Reading a minibinder interface on a bacterial CBS domain-containing protein

The surface this binder covers, on a bacterial CBS domain-containing protein, is mostly helical. It combines a patch of methionine, isoleucine and valine side chains with a group of positively charged arginines. The 72-residue binder meets it with one helix, a loop and a few strand residues.

Target sequence: MMLSTTVTVRQILEQKGTAAHAVAPTVSVLDALTLMAKQDIGSVLVIENERLVGIFTERDYARKLALKGLTSRDATVGDLMTPNVCTVTPTHTIEAVMNIMTENRFRHLPVVEHGRIAGIVTIGDVVKAVIDLQEKTINHLSNYIAGDLTT

Starting binder sequence: SIEIVEVELFYDEKEKKVEIIGLTKEGNIILLVIDANDDDDLEVYYDGGAVDDDDAQDKLAMALIEALYRNQ

Modelled complex:
């Protein structure tokens, strides 16, 4: 019996897919929110000149728009985005991801590998991965007990 | 900060929901409800009251998830 205590970002991306939606910082907040609603996602990456310059989230919208005195039509993603992006690699463990999300209060982390965007990991992805791992652990122990000790 | 002393996971196949119930050291009950088909849609309840603040939701949800992770 092997108790797996290590789930990696790579494994999460293999299950959810590697699609990451991106916009330029000049895209309007309304257009970014429209894209996010159509794709049923909570964030988009912000890329300028082929470089990751930030992330824009529904949380950025909810918290920052009023402070800027702008409407969603007039504000750009660059106006509201989180520009100092914390990223992870596919080799990061889920435990490392949980610590990063908690310490920095991020719900979304871009995944970078070899200087390229490999995807995004969200708090929902982390939740699902832990739930899946817990179910596997319980089933494994139950099968061992049922098959070995009652006879 | 938040110390979870007991945590239980339940799956509602009929509603396609996962429920995680945690008991804090102080005796408060945290309920996290996740739509199995949309894992970005998290509902959090604290002693039966819905938690609407995103930061509070995230903090409570992560506390439960960390407790589950430690129990494996």
């Amino acid at each position: 019996m092997m108790l797996s205590t290590t789930v990696t970002v790579r494994q999460i991306l293999e299950q959810k897919g590697t699609a990451a939606h991106a916009v330029a910082p000049t895209v309007s907040v309304l257009d970014a929110l429209t894209l996010m609603a159509k794709q049923d996602i909570g964030s988009v990456l912000v890329i300028e000149n082929e470089r990751l310059v930030g992330i824009f989230t529904e949380r950025d919208y909810a918290r920052k728009l009023a402070l800027k005195g702008l409407t969603s039509r007039d504000a750009t993603v660059g106006d509201l985005m989180t520009p100092n992006v914390c990223t992870v690699t596919p080799t990061h463990t889920i435990e490392a991801v949980m610590n990063i999300m908690t310490e920095n209060r991020f719900r979304h982390l871009p995944v970078v590998e070899h200087g390229r965007i490999a995807g995004i990991v969200t708090i929902g992805d982390v939740v699902k991965a832990v739930i899946d791992l817990q179910e596997k652990t319980i089933n494994h122990l139950s099968n061992y007990i049922a098959g070995d000790l009652t006879t | 900060s938040i110390e979870i002393v007991e945590v239980e996971l339940f799956y509602d196949e009929k509603e396609k929901k996962v429920e995680i119930i945690g008991l804090t050291k102080e005796g408060n009950i945290i309920l996290l409800v996740i739509d199995a088909n949309d894992d970005d849609d998290l509902e959090v309840y604290y002693d039966g009251g819905a938690v609407d603040d995103d930061d509070a939701q995230d903090k409570l949800a992560m506390a439960l998830i960390e407790a589950l992770y430690r129990n494996q």

All structures and binding effects here are computed, and only experiments could confirm them. Each mutant is compared with its parent, the best design so far, and replacements are always in the binder.

What happens with D39F, in the binder's loop? The aspartate lies against target G124 and K128, close to the like charge of D125. The mutant ranks far higher and becomes the parent. Phenylalanine keeps both packing contacts and adds target V127 and I131, so it probably helps by removing repulsion and covering nonpolar surface.

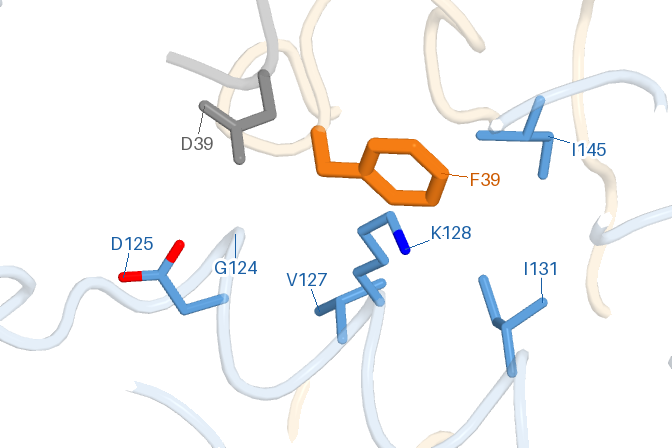
D39F near target G124, D125, V127, K128 and I131, with the old side chain gray, the new one orange and target residues blue. Throughout, dashed lines are the polar contacts of just the one model drawn; a bond that most other predictions lack is treated as absent in the text.

Does side-chain length matter in D58E? This helix aspartate forms salt bridges with target R59 and R107 and touches I123. The replacement is predicted to diminish binding. Glutamate keeps both bridges but leaves I123, and binder D54 loses a backbone hydrogen bond to target R59, suggesting that the longer acid fits less neatly.

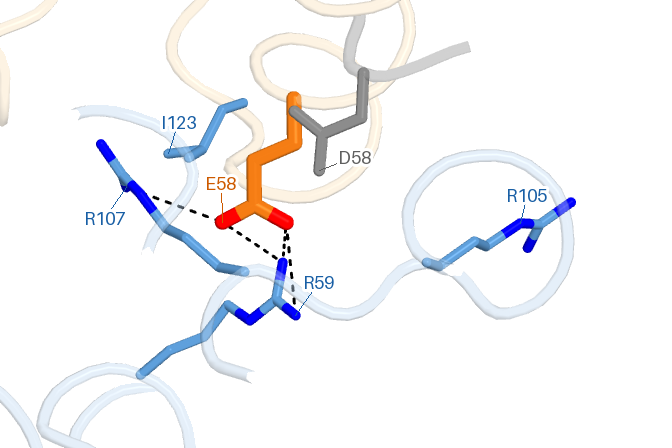
D58E with target R59, R107 and I123.

How does I65W fare, where the binder's helix rests an isoleucine on target V127 and V130? It ranks far lower. The mutant cannot be placed reliably on the target, so its contacts are unknown, but tryptophan may be too bulky here.

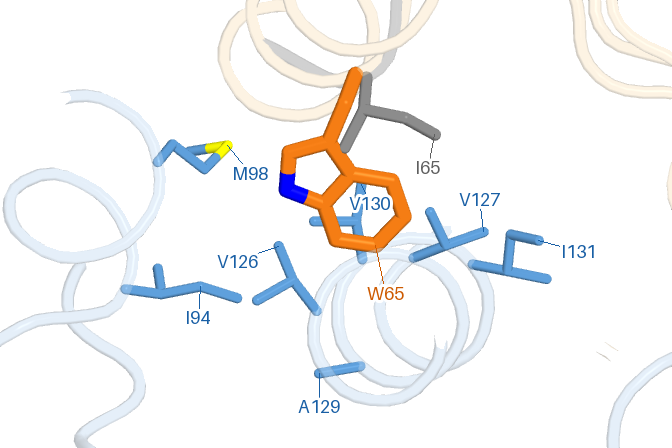
I65W laid onto the parent's pose, near target M98, V127 and V130.

What about Y69F with Q72W? The helix tyrosine hydrogen-bonds to the backbone of target T5 and contacts I94, E95, M98, V130 and L133, while the terminal glutamine touches L133. Together they are predicted to destabilize the complex greatly. Phenylalanine loses T5 and E95, and tryptophan moves to target Q134. The missing hydroxyl is a plausible cause, though either replacement could be responsible.

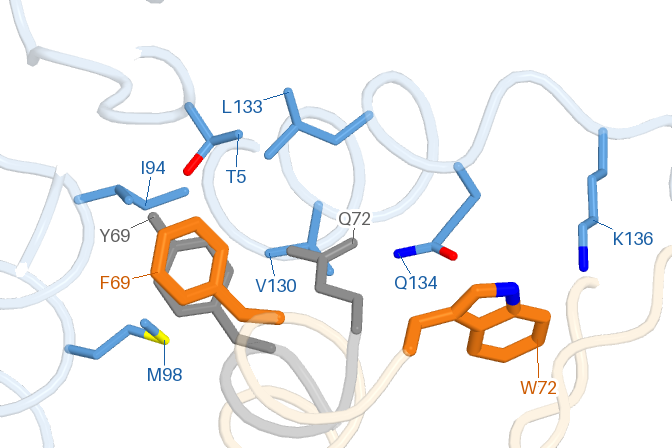
Y69F and Q72W with target T5, M98, L133 and Q134.

What follows from trimming two side chains with L9V and R70A? The strand leucine meets target I131, and the helix arginine only grazes target E95. The ranking hardly moves, and the parent stays. Neither new residue holds a lasting contact, so the old contacts seem dispensable.

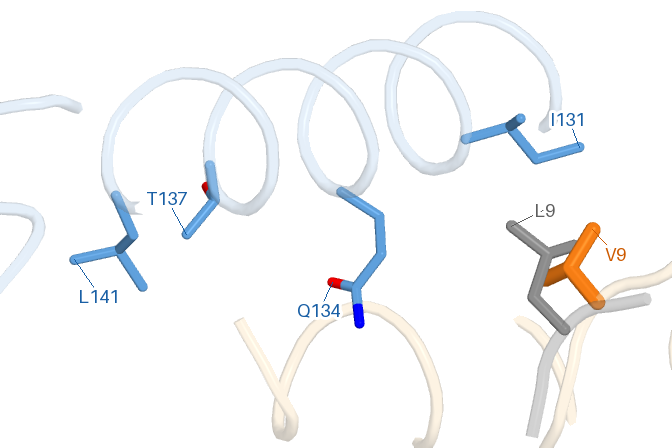
L9V with target I131 and Q134.

How does the helix respond to E66W, at a glutamate lying against target M98? This mutant ranks higher and is carried forward. Tryptophan spreads across target E95, M98 and N99, and binder Q57 gains a hydrogen bond to target R107. A largely nonpolar side chain probably suits the methionine better than an acid does.

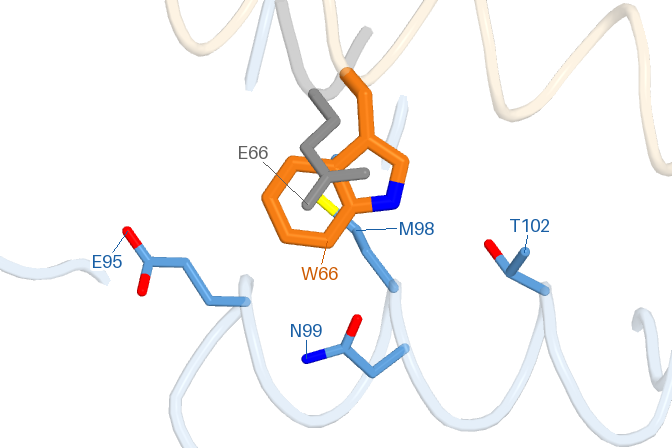
E66W with target E95, M98 and N99.

What do L42I and I65V do together? The strand leucine touches target I123, and the isoleucine now reaches target M98, I123, V127 and V130. Predicted binding is about the same, and neither is kept. Binder I42 only brushes the target and V65 retains just target V130, so some thinning of this packing appears tolerable.

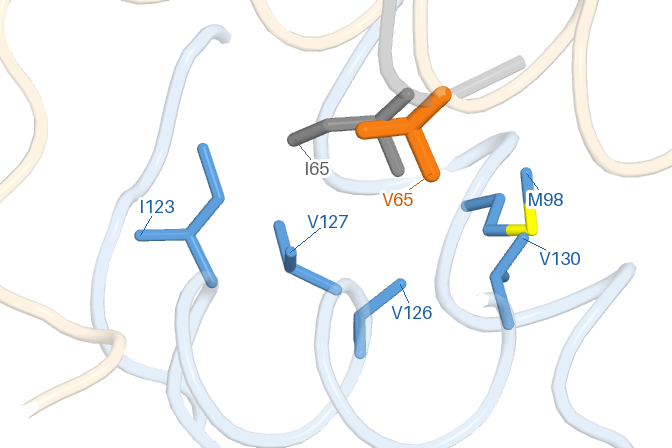
I65V with target M98, I123, V127 and V130.

Where does D58Q with Y69N land? The aspartate pairs with target R59 and R107, while the tyrosine covers target I94, M98, V130 and L133 and hydrogen-bonds to E95. The pair ranks lower. Glutamine trades the salt bridges for hydrogen bonds to target R107 and the backbone of M101 and F106, and asparagine reaches only V130. Lost charge pairing, lost ring packing or both could explain it.

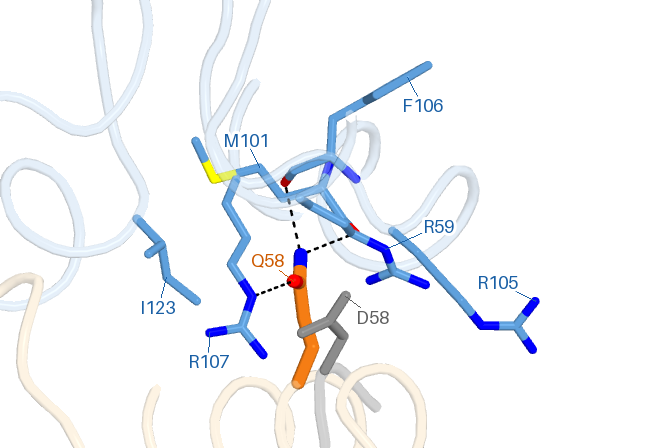
D58Q with target R59, M101, F106 and R107.

What does F39E do in the loop, where the ring sits on target G124, V127 and K128? It is predicted to diminish binding sharply. Glutamate touches only G124 and brings negative charge near target D125, probably adding repulsion to the loss of packing.

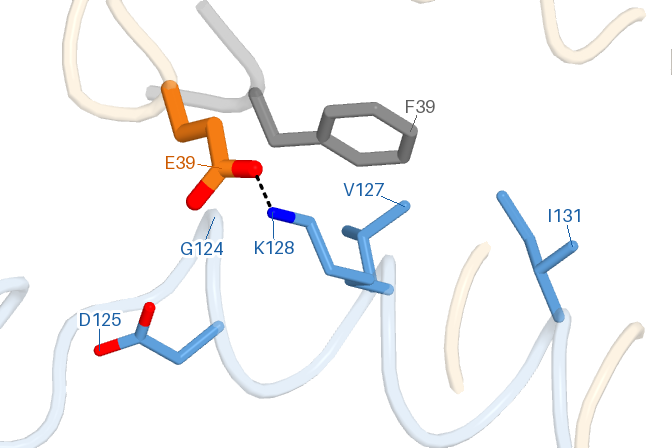
F39E with target G124, D125, V127 and K128.

How do F39Y and I65L compare with the parent? The phenylalanine covers target G124, V127 and K128, and the isoleucine meets target M98, I123, V127 and V130. The mutant ranks about level, so the parent remains. Tyrosine adds target I131, whereas leucine keeps only V127. Each preserves its chemical class, which may be enough.

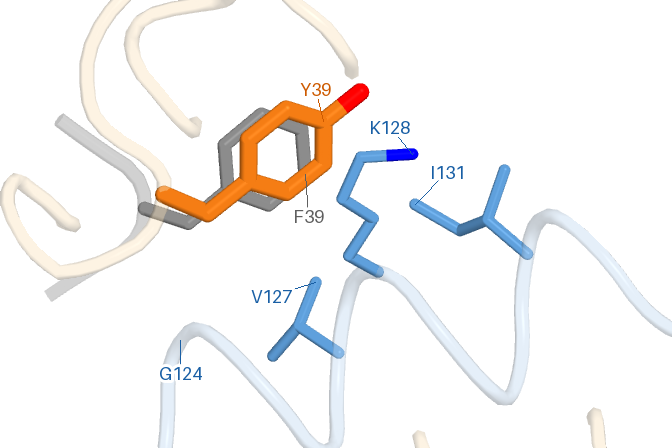
F39Y with target G124, V127, K128 and I131.

What if F39S puts a small, neutral residue in place of the ring on target G124, V127 and K128? The result ranks far lower. Serine contacts only K128, the binder shifts, and its D40 loses a hydrogen bond to the backbone of target G124. Avoiding negative charge thus seems insufficient without the ring's packing.

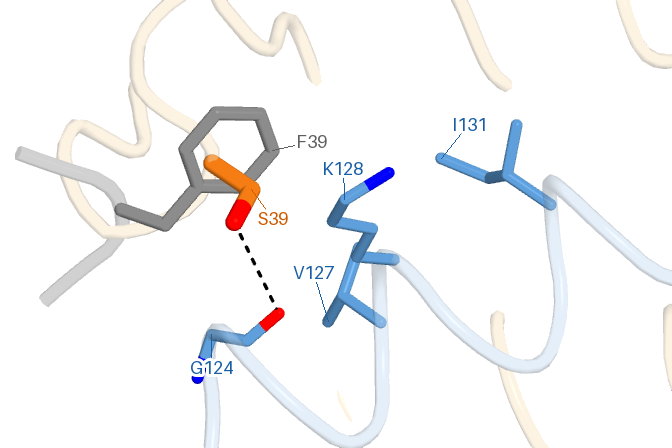
F39S with target G124, V127 and K128.

Does the kind of ring matter in W66Y, where tryptophan spans target E95, M98 and N99? The replacement is predicted to destabilize the complex. Tyrosine hydrogen-bonds to E95 and keeps M98 but leaves N99, and the binder settles differently. Its polar tip may favor a less suitable placement.

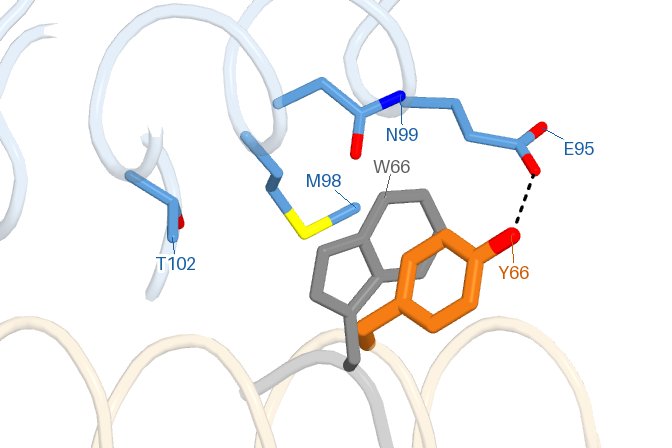
W66Y with target E95, M98 and N99.

What comes of combining F39Y with W66M? The phenylalanine contacts target G124, V127 and K128, and the tryptophan contacts target E95, M98 and N99. The ranking is essentially unchanged, and the parent stands. Tyrosine adds target I131, while methionine holds E95 and M98. Unless the replacements offset each other, nonpolar cover of M98 may matter more than reaching N99.

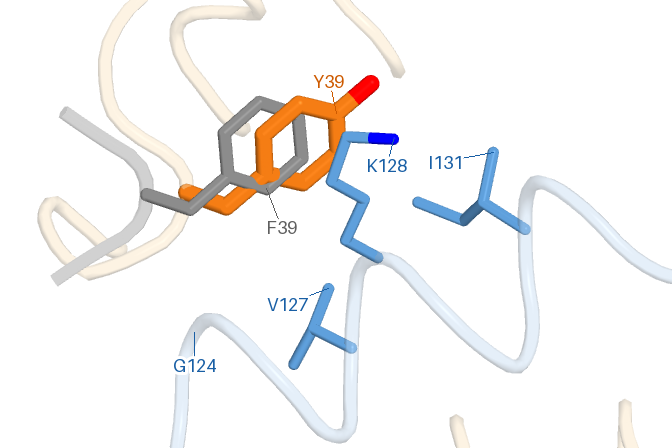
F39Y beside target G124, V127, K128 and I131.

What is the effect of E6D, at a strand glutamate with no persistent target contact? Predicted binding stays much the same, and the replacement is dropped. Aspartate also stays clear of the target and carries the same charge, which probably explains the tie.

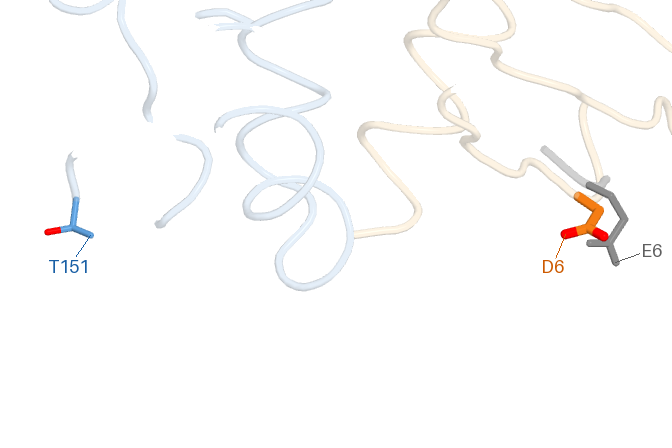
E6D with target T151.

How does F39Y behave alone, at the ring over target G124, V127 and K128? It ranks alongside the parent and is not adopted. Tyrosine keeps those contacts and adds target I131, suggesting that the ring does the work and the hydroxyl is simply tolerated.

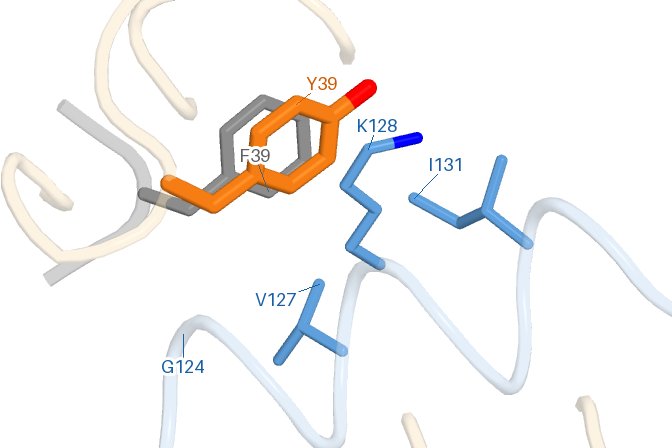
F39Y near target G124, V127, K128 and I131.

What does L68K bring to the helix? The leucine lies against target V130 and Q134, and its backbone hydrogen-bonds to Q134. This mutant ranks lower. Lysine touches both and also bonds to Q134, but binder I65 loses V130. Placing a charge beside that nonpolar valine may be costly.

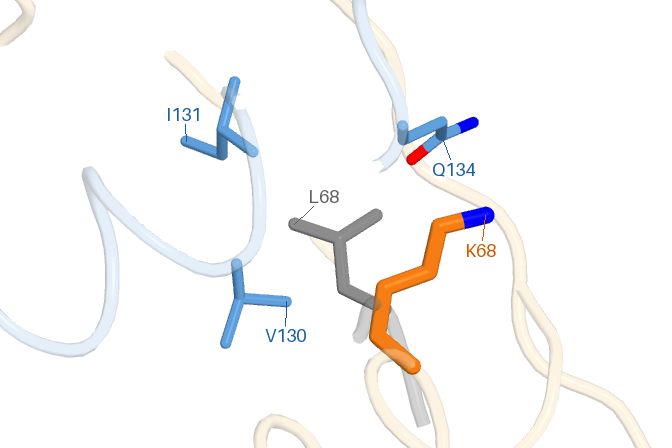
L68K with target V130, I131 and Q134.

How do K59D and A61I play out, earlier in the helix? The lysine has no steady partner on the target, and the alanine just skims target I123. The pair is predicted to boost binding and becomes the parent. Aspartate forms a salt bridge with target R105, and isoleucine settles onto I123. Both look useful, but their contributions cannot be separated.

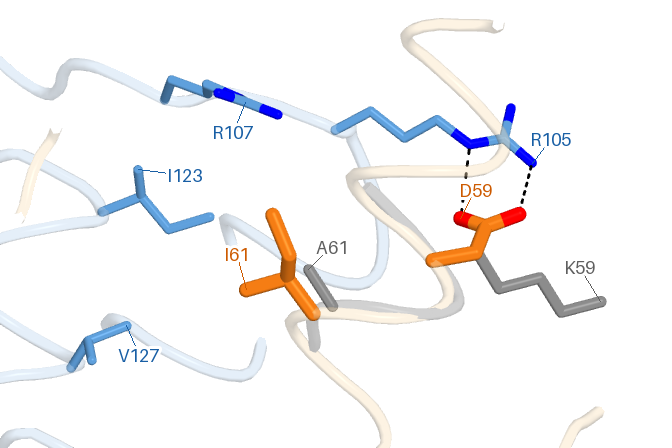
K59D and A61I with target R105, R107 and I123.

What changes with L68T, at the leucine beside target V130 and Q134? The ranking holds about even, and leucine is retained. Threonine preserves both contacts and the backbone hydrogen bond to Q134, so a smaller, uncharged residue appears adequate.

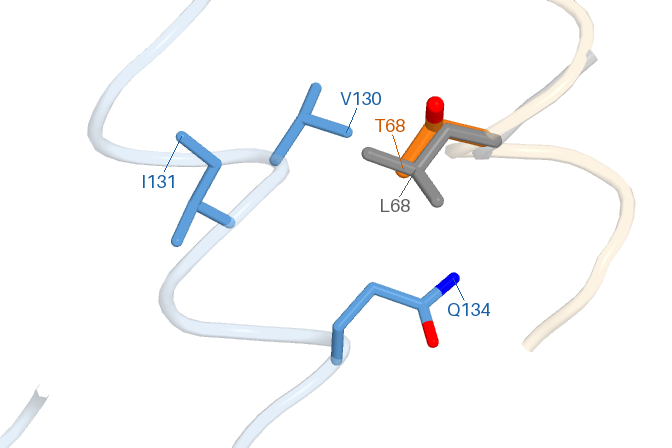
L68T with target V130, I131 and Q134.

Where does Y11F with F39D rank? The strand tyrosine makes no lasting target contact, while the loop phenylalanine now covers target G124, V127, K128 and I131. The mutant ranks lower. Binder F11 reaches target E135, but the aspartate keeps only K128 and sits near target D125. Earlier single replacements point to position 39 as the likely cause, though Y11F is untested alone.

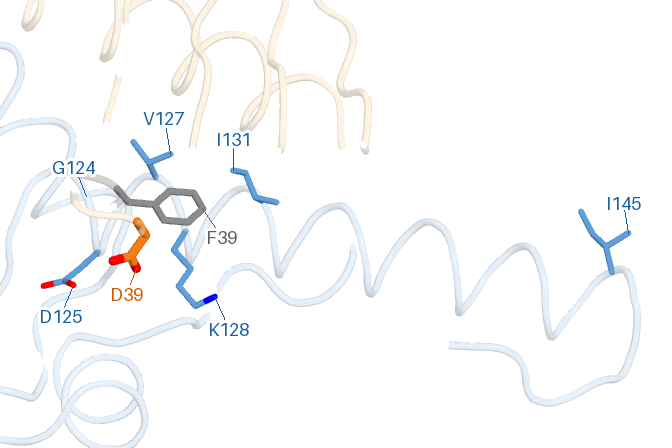
F39D with target G124, D125, V127, K128 and I131.

The best design carries D39F, K59D, A61I and E66W. It ranks far higher than the start, and its interface is predicted with confidence.

Final binder sequence: SIEIVEVELFYDEKEKKVEIIGLTKEGNIILLVIDANDFDDLEVYYDGGAVDDDDAQDDLIMALIWALYRNQ

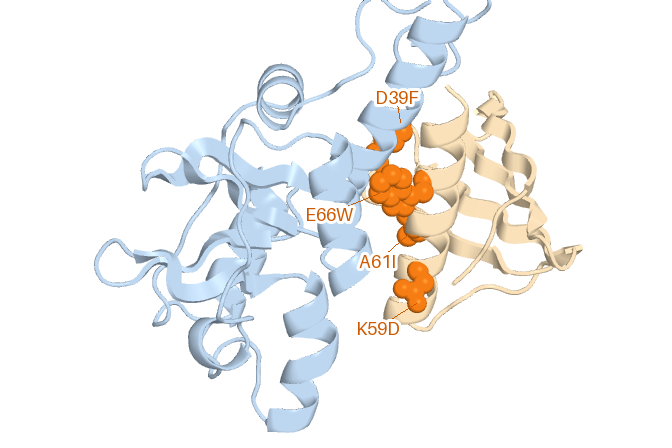
The final complex, with the target pale blue, the binder pale orange and side chains that differ from the start as orange spheres.

The predictions favor a binder with phenylalanine or tyrosine at loop position 39, covering target G124, V127 and K128. Along the helix, they favor acids facing target R59, R63, R105 and R107, supplied here by binder D54, D55, D58 and D59. Binder I61 and M62 and a medium-sized aliphatic residue at 65 cover the nonpolar patch around target I123 and V130. Position 66 suits tryptophan, or perhaps methionine, over target M98, and 68 accepts leucine or threonine. Tyrosine is the safest choice at 69, although it is replaced only in double mutants.

The predictions disfavor an acid or serine at binder position 39, glutamate at 58, tryptophan at 65, glutamate or tyrosine at 66, and lysine at 68.